Designing a minibinder for a Myb-like domain-containing protein

A leucine on one of the target's helices sits amid a cluster of mostly nonpolar binder side chains. The target is a Myb-like domain-containing protein from Bacillaceae, and the binder is a 64-residue miniprotein with three helices.

Target sequence: MNAPKTKWSLEDENTLIELVEKYESKGKSKQEAFEMVANIINRTKTACASRYRKLSKDQFKEINKPKEVTKLNNPINPPSMNIEMAIQFLMNFEQKHKASEENRQLKERVVKLKIENENLNKKIVNLKTLIQKKQNVLINLTE

Starting binder: SDSDEVDSFLEELISLLKENKGTLTEETISFIIRTVPAMAKSAGMSDEEAEDIREALIDAVENN

A model of the two together, with the target as the first chain:
């Protein structure tokens, strides 16, 4: 729902890739590279990690985006949530996740019961057929 | 779209953790570190991405 994301320029993406490669060639972690890139291009370490992950996954299949206009480094934008709201959101997620797992298990049980029901119906049909055959034999004997 | 929402939430959460790290109980911090990677995986992120998220959260709590 909220999509406050800004577009990455090709220049910033190249800087990200170059610094990650440079840091890894020196035996340093990607996290150190992301921290450095974040400072250079004025984005968060998390945004850098997310973008690098997408670039590696897609290889070249990046959406053709319009040029990213310069974004204000604006510290006056307040966060959209406080810590209590974030914790409540995570609690709601955990509850929904448990409910979803229970739903999946219930669906599996429904399928299993449907199969058992079909098998029982087949047995009932077979027994009814057998009963009819025995009744026919009895009728013929009493003739 | 779901991974973009997770990335946005994570960015805000890391900022909040840094601002509030002295006021959060260890239980609350542990809940956050456990639950956010699970949310990311539910949104379709890989195990590697979820581990990156966990590491970023631990870093935010341990470092200023």
């Amino acid at each position: 729902m909220n999509a406050p994301k800004t577009k990455w320029s090709l220049e910033d993406e190249n800087t990200l890739i170059e610094l990650v490669e440079k840091y890894e060639s020196k035996g340093k972690s990607k996290q150190e590279a992301f921290e450095m890139v974040a400072n250079i291009i004025n984005r968060t370490k998390t945004a850098c990690a997310s973008r690098y992950r997408k670039l590696s996954k897609d290889q070249f299949k990046e959406i053709n985006k319009p040029k990213e206009v310069t974004k204000l480094n604006n510290p006056i934008n307040p966060p959209s949530m406080n810590i209590e709201m974030a914790i409540q959101f995570l609690m709601n997620f955990e509850q929904k996740h448990k409910a979803s797992e229970e739903n999946r298990q219930l669906k599996e049980r429904v399928v299993k019961l449907k199969i058992e029901n079909e098998n029982l119906n087949k047995k009932i049909v077979n027994l009814k057929t057998l009963i009819q055959k025995k009744q026919n034999v009895l009728i013929n004997l009493t003739e | 779209s779901d991974s973009d929402e997770v990335d946005s939430f994570l960015e805000e959460l890391i900022s909040l953790l840094k601002e509030n790290k002295g006021t959060l109980t260890e239980e609350t911090i542990s809940f956050i570190i456990r639950t956010v990677p699970a949310m990311a995986k539910s949104a379709g992120m890989s195990d590697e991405e979820a581990e990156d998220i966990r590491e970023a959260l631990i870093d935010a709590v341990e470092n200023n």

That leucine is L90. In the starting design, binder helices 1 and 2 cover it and the hydrophobic patch around it, from target M81 to F93, while binder D7 and E49 form salt bridges with target R53. All structures here are predicted, and every binding outcome is computed from them rather than measured. Each candidate is made from the best design so far and compared with it.

What does L13Q do in helix 1?

Prediction: The candidate is a poorer predicted binder. L13 only grazes target M81, I83 and A86, yet with glutamine the binder cannot be placed reliably. Such light contacts explain little, but a polar amide may be costly beside a nonpolar patch, or may disturb the binder's own packing.

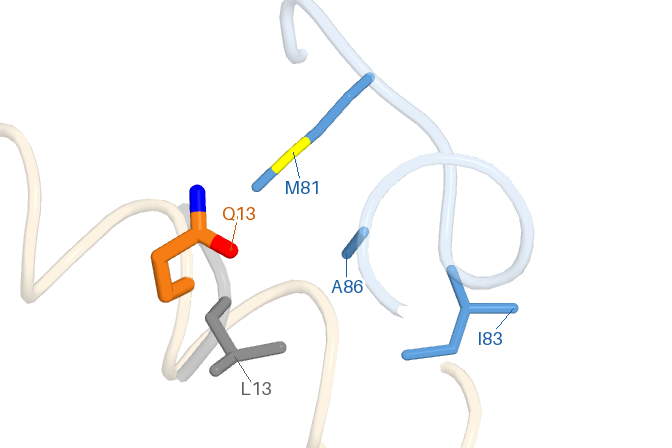
L13Q is overlaid on the earlier pose, with the old side chain gray, the new one orange, and target M81, I83 and A86 blue. Throughout, dashed lines are the polar contacts of just the one model drawn; the text counts only contacts that most of the models share.

How does L10A, a turn earlier on that helix, fare?

Prediction: It binds about as well in the model and is not kept. The pose shifts, but neither leucine nor alanine holds a consistent contact with the target, so the larger side chain appears dispensable here.

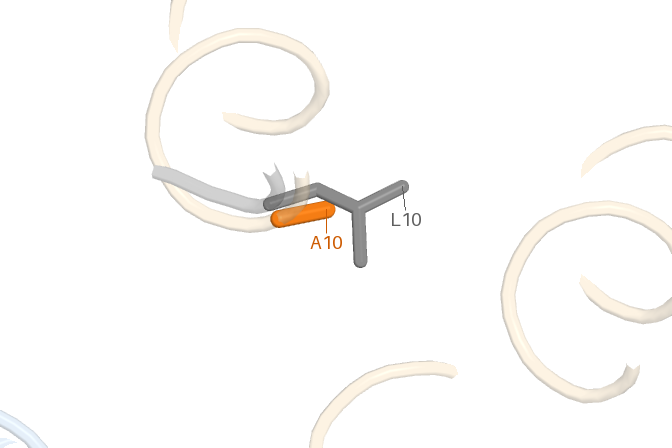
L10A is shown with the old binder overlaid on the new pose and no target residue near enough to draw.

What follows from I32V in helix 2?

Prediction: Predicted binding is essentially unchanged, and I32 stays. Valine is a carbon smaller but still branched and nonpolar, and it rests against target L90 as isoleucine does. The binder shifts, and its L24 loses contact with target I83.

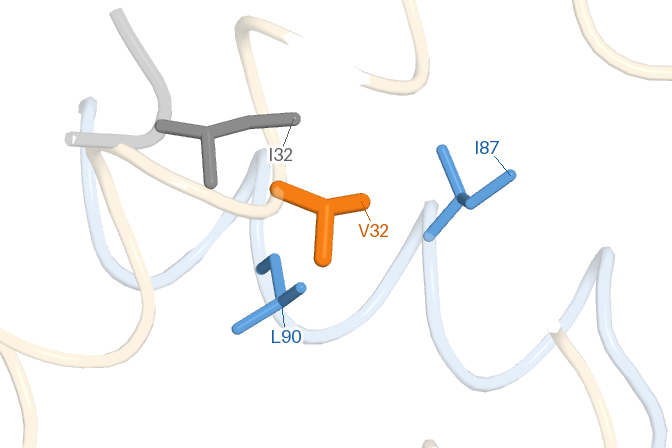
I32V is shown beside target I87 and L90.

And M39Q, farther along helix 2?

Prediction: This mutation makes a poorer predicted binder. M39 lies against target F89, L90 and F93, whereas the glutamine version has no dependable pose. The side chains are similar in length, which suggests that this leucine and aromatic surface needs methionine's nonpolar character.

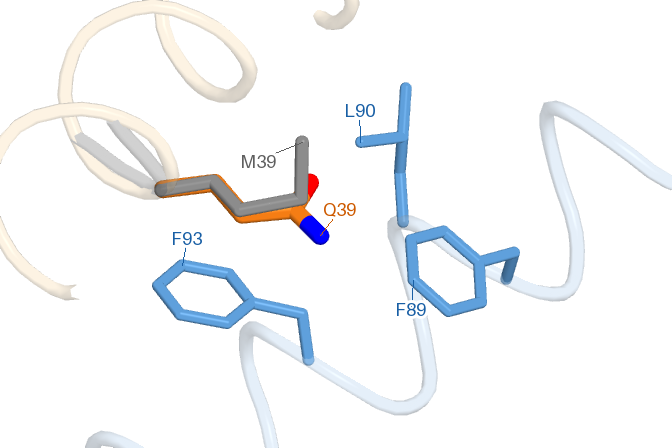
M39Q is overlaid on the earlier pose beside target F89, L90 and F93.

Does D7T in helix 1 change anything?

Prediction: The candidate is neither a better nor a poorer predicted binder, so D7 remains. Threonine gives up the salt bridge to target R53 and finds no regular partner as the pose shifts. That charge pair seems to contribute little in this arrangement.

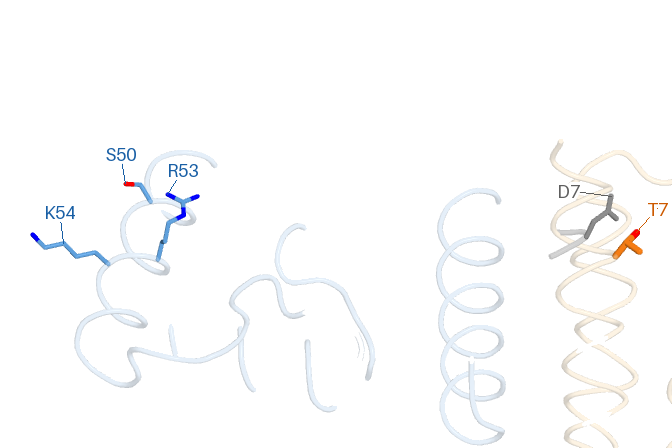
D7T appears with target S50, R53 and K54.

What happens with L24N, in the loop after helix 1?

Prediction: The result is a poorer predicted binder. Leucine touches target I83, and with asparagine no convincing complex emerges. A small polar amide is probably an inadequate partner for the isoleucine, though it could also alter the loop's shape.

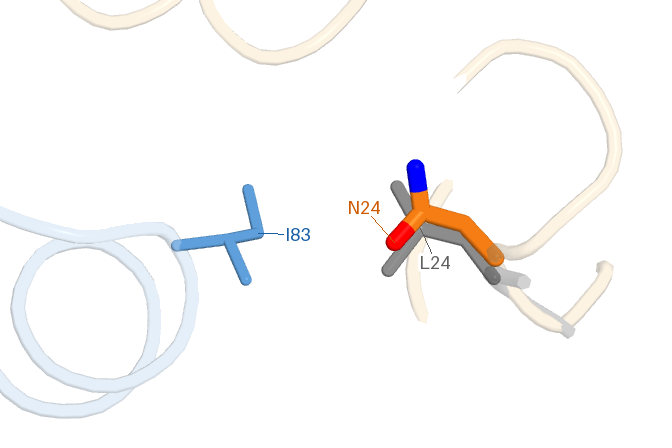
L24N is overlaid on the earlier pose next to target I83.

How does helix 2 take T28F?

Prediction: It becomes part of a poorer predicted binder. T28 fits against target I87, while the phenylalanine version has no trustworthy placement. The ring may be too large for the space, so a hydrophobic neighbour does not guarantee that more hydrophobic bulk will help.

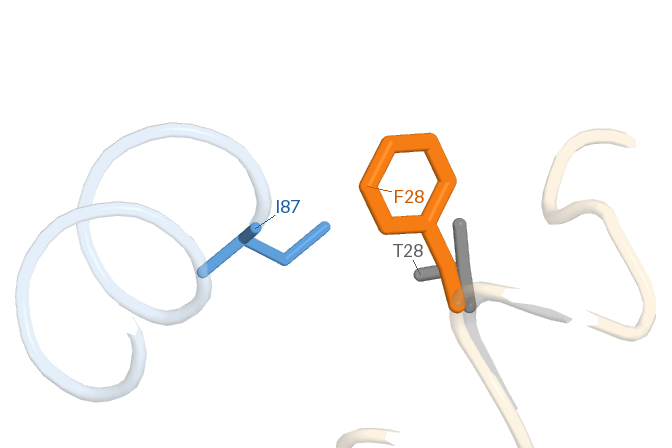
T28F is shown with target I87.

What about L24I, back in the loop?

Prediction: Predicted binding holds level, and L24 is retained. Isoleucine preserves the contact with target I83, although the pose moves and binder I32 leaves target L90. Together with L24N, this suggests that nonpolar character matters more here than the exact branching.

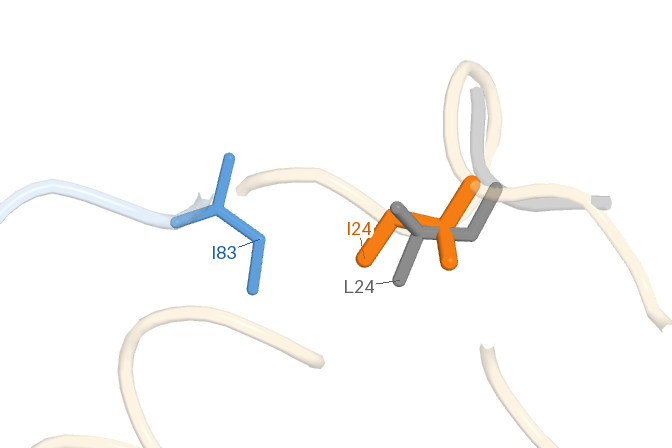
L24I appears beside target I83, with the old binder overlaid on the new pose.

What does S15P do within helix 1?

Prediction: It gives a better predicted binder and is carried forward. Neither serine nor proline has a lasting target contact at this stage, so the contacts do not explain the gain. Proline lacks a backbone NH and often bends or breaks a helix, and it may change how this one is presented.

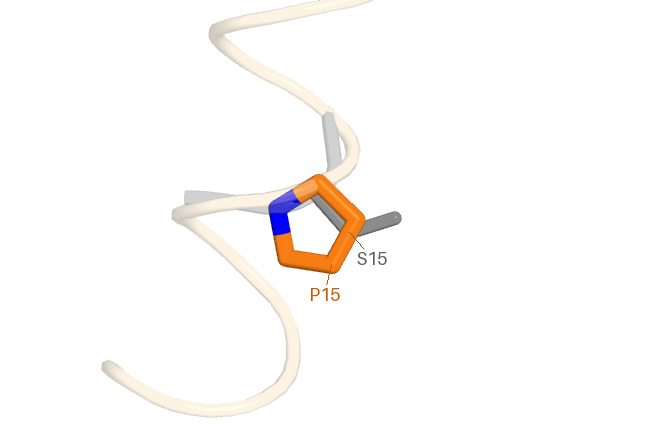
S15P is shown with the old binder overlaid on the new pose and no target residue within drawing range.

How does F9V, also in helix 1, compare?

Prediction: This candidate is a poorer predicted binder. F9 reaches across target M81, A86, F89 and L90, and with valine the binder's position becomes uncertain. Valine is nonpolar too, so the likely loss is the reach and broad surface of the ring.

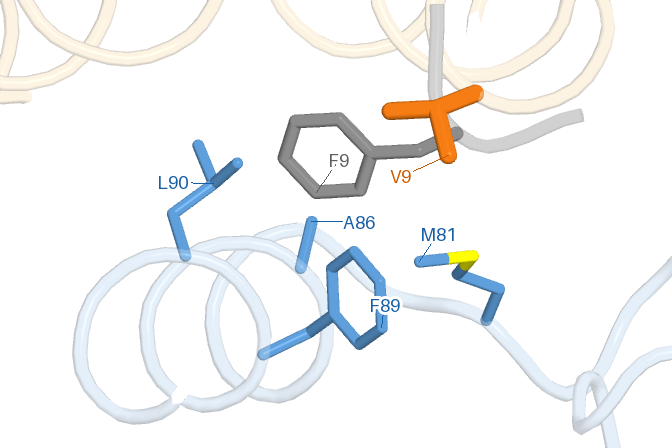
F9V is shown among target M81, A86, F89 and L90.

What comes of F31W in helix 2?

Prediction: The two designs are comparable predicted binders, and F31 stays. Tryptophan keeps phenylalanine's contacts with target L90, M91 and E94, adds target I87, and hydrogen bonds to E94. As the pose shifts, however, binder T28 loses I87, so the gains and losses may cancel.

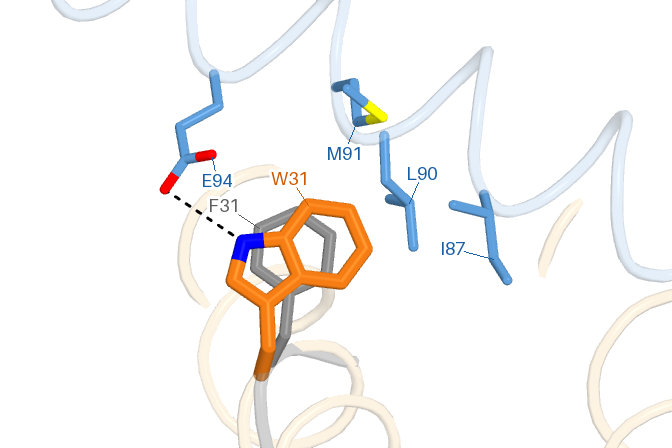
F31W appears with target I87, L90, M91 and E94, the old binder overlaid on the new pose.

What happens when helices 1 and 3 change together in L10A+E11T+E48Y?

Prediction: The combination is a better predicted binder, and all three mutations are kept. None of the old residues engages the target consistently. In the shifted pose, A10 rests on target T46, T11 hydrogen bonds with T46 through side-chain and backbone groups, and Y48 brushes target N42 and R43. Binder D7 now meets target T44, and binder D4 forms a salt bridge with target K45 while lying near the like-charged target E35.

Small side chains and a hydroxyl plausibly let helix 1 approach this polar surface closely. No single mutation can take the credit, and L10A alone makes little difference in the starting design.

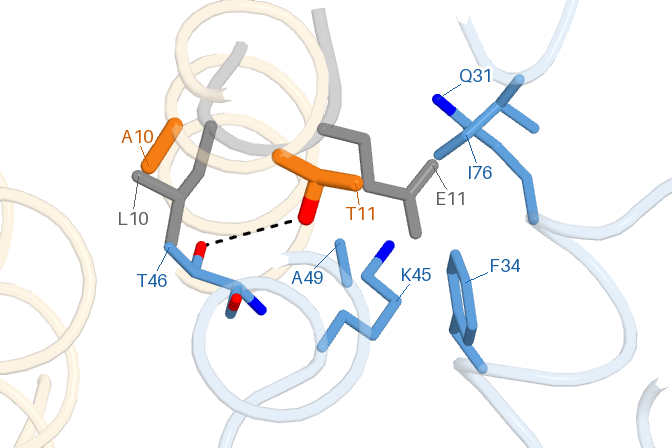
L10A+E11T is shown near target residues including K45, T46 and A49, with the old binder overlaid on the new pose.

What is the effect of D4L, near the start of helix 1?

Prediction: Expected binding stays about the same, and D4 remains. Leucine lies against target E35, removing both aspartate's like-charge encounter with it and the salt bridge to target K45. Losing a repulsion and an attraction together may be an even trade.

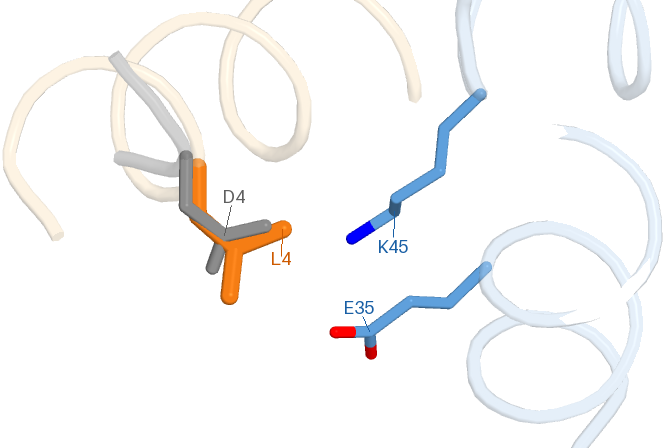
D4L is shown with target E35 and K45.

How does F31W fare when the best design so far includes L10A+E11T+E48Y?

Prediction: Again it yields a similar predicted binder and is set aside. Tryptophan keeps the old contacts and adds target I87 and the hydrogen bond to target E94, while binder D52 gains packing against target R43. Meanwhile binder T28 loses I87, binder R34 loses its salt bridge to E94, and binder E55 loses a hydrogen bond to target T6. The larger ring seems mainly to redistribute contacts.

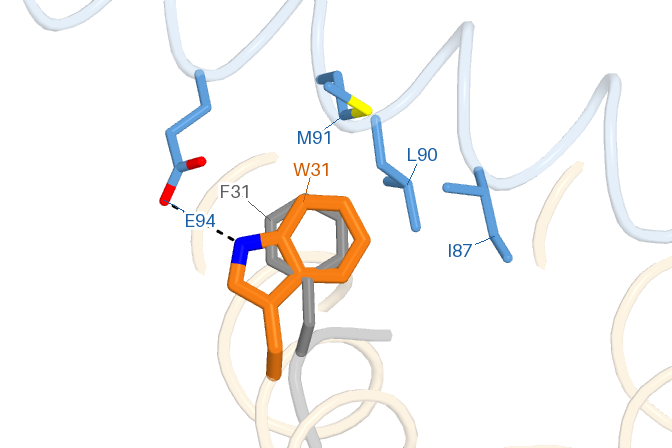
F31W is shown beside target I87, L90, M91 and E94.

What does K18I do, late in helix 1?

Prediction: A better predicted binder results, and I18 is carried forward. Lysine only skims target S50, R53 and K54, whereas isoleucine settles against R53. The mutation probably helps by taking a positive charge away from a positive surface and giving the arginine's hydrocarbon stem a nonpolar partner.

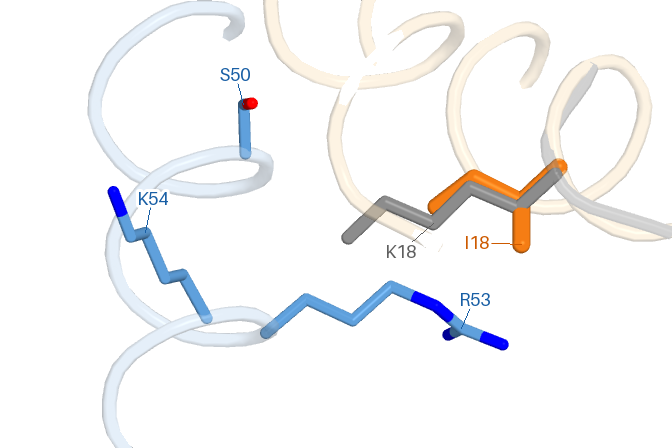
K18I appears with target S50, R53 and K54.

And what of D59L in helix 3?

Prediction: The candidate is a better predicted binder, and the mutation is kept. Aspartate makes only glancing contact with target S50 and K54, while leucine sits against both. Binder I14 also gains contact with target A49. An acid might look like the natural partner for lysine, but nonpolar packing appears to be worth more here.

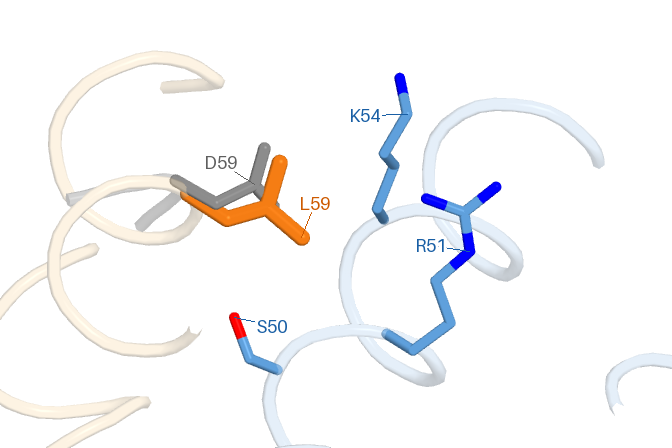
D59L is shown with target S50, R51 and K54.

The best design overall carries L10A+E11T+S15P+K18I+E48Y+D59L. It is a far better predicted binder than the starting design, and its interface is modelled with confidence.

Final binder: SDSDEVDSFATELIPLLIENKGTLTEETISFIIRTVPAMAKSAGMSDYEAEDIREALILAVENN

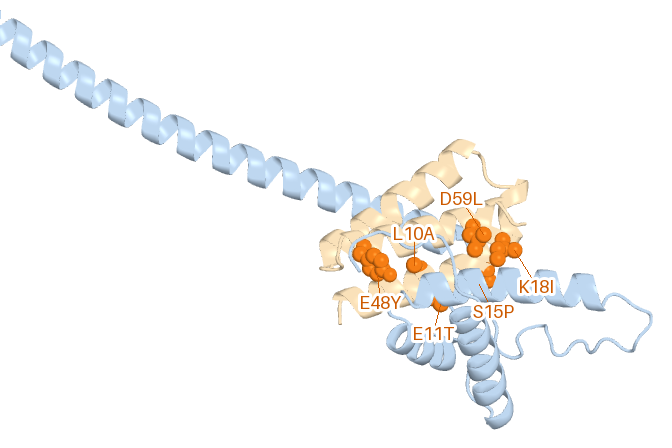
The final complex has the target in pale blue and the binder in pale orange, with side chains that differ from the start as orange spheres.

The predictions favor a binder that covers two regions of this target. The hydrophobic patch around target L90 calls for a large ring at binder position 9, a nonpolar chain such as methionine at 39, leucine at 13, and leucine or isoleucine at 24. Binder position 31 accepts phenylalanine or tryptophan, and 32 accepts isoleucine or valine. Binder L16, T35 and V36 also line this patch, though no mutation tests them.

The second region, roughly target N42 to K54, is polar and positively charged. Here the favored design hydrogen bonds to target T44, K45 and T46 through binder D7, S8, T11 and D52, and lays binder Y48 against target A3, P4 and K5. Binder A10, T11 and Y48 are supported only as a set. Beside target R53 and K54, the predictions favor branched nonpolar side chains at binder positions 18 and 59. They also favor proline at 15, which touches R53 in the final complex.

The changes to avoid, by these predictions, are polar amides at binder positions 13, 24 and 39, a small side chain at 9, a bulky ring at 28, and a return to lysine at 18 or aspartate at 59.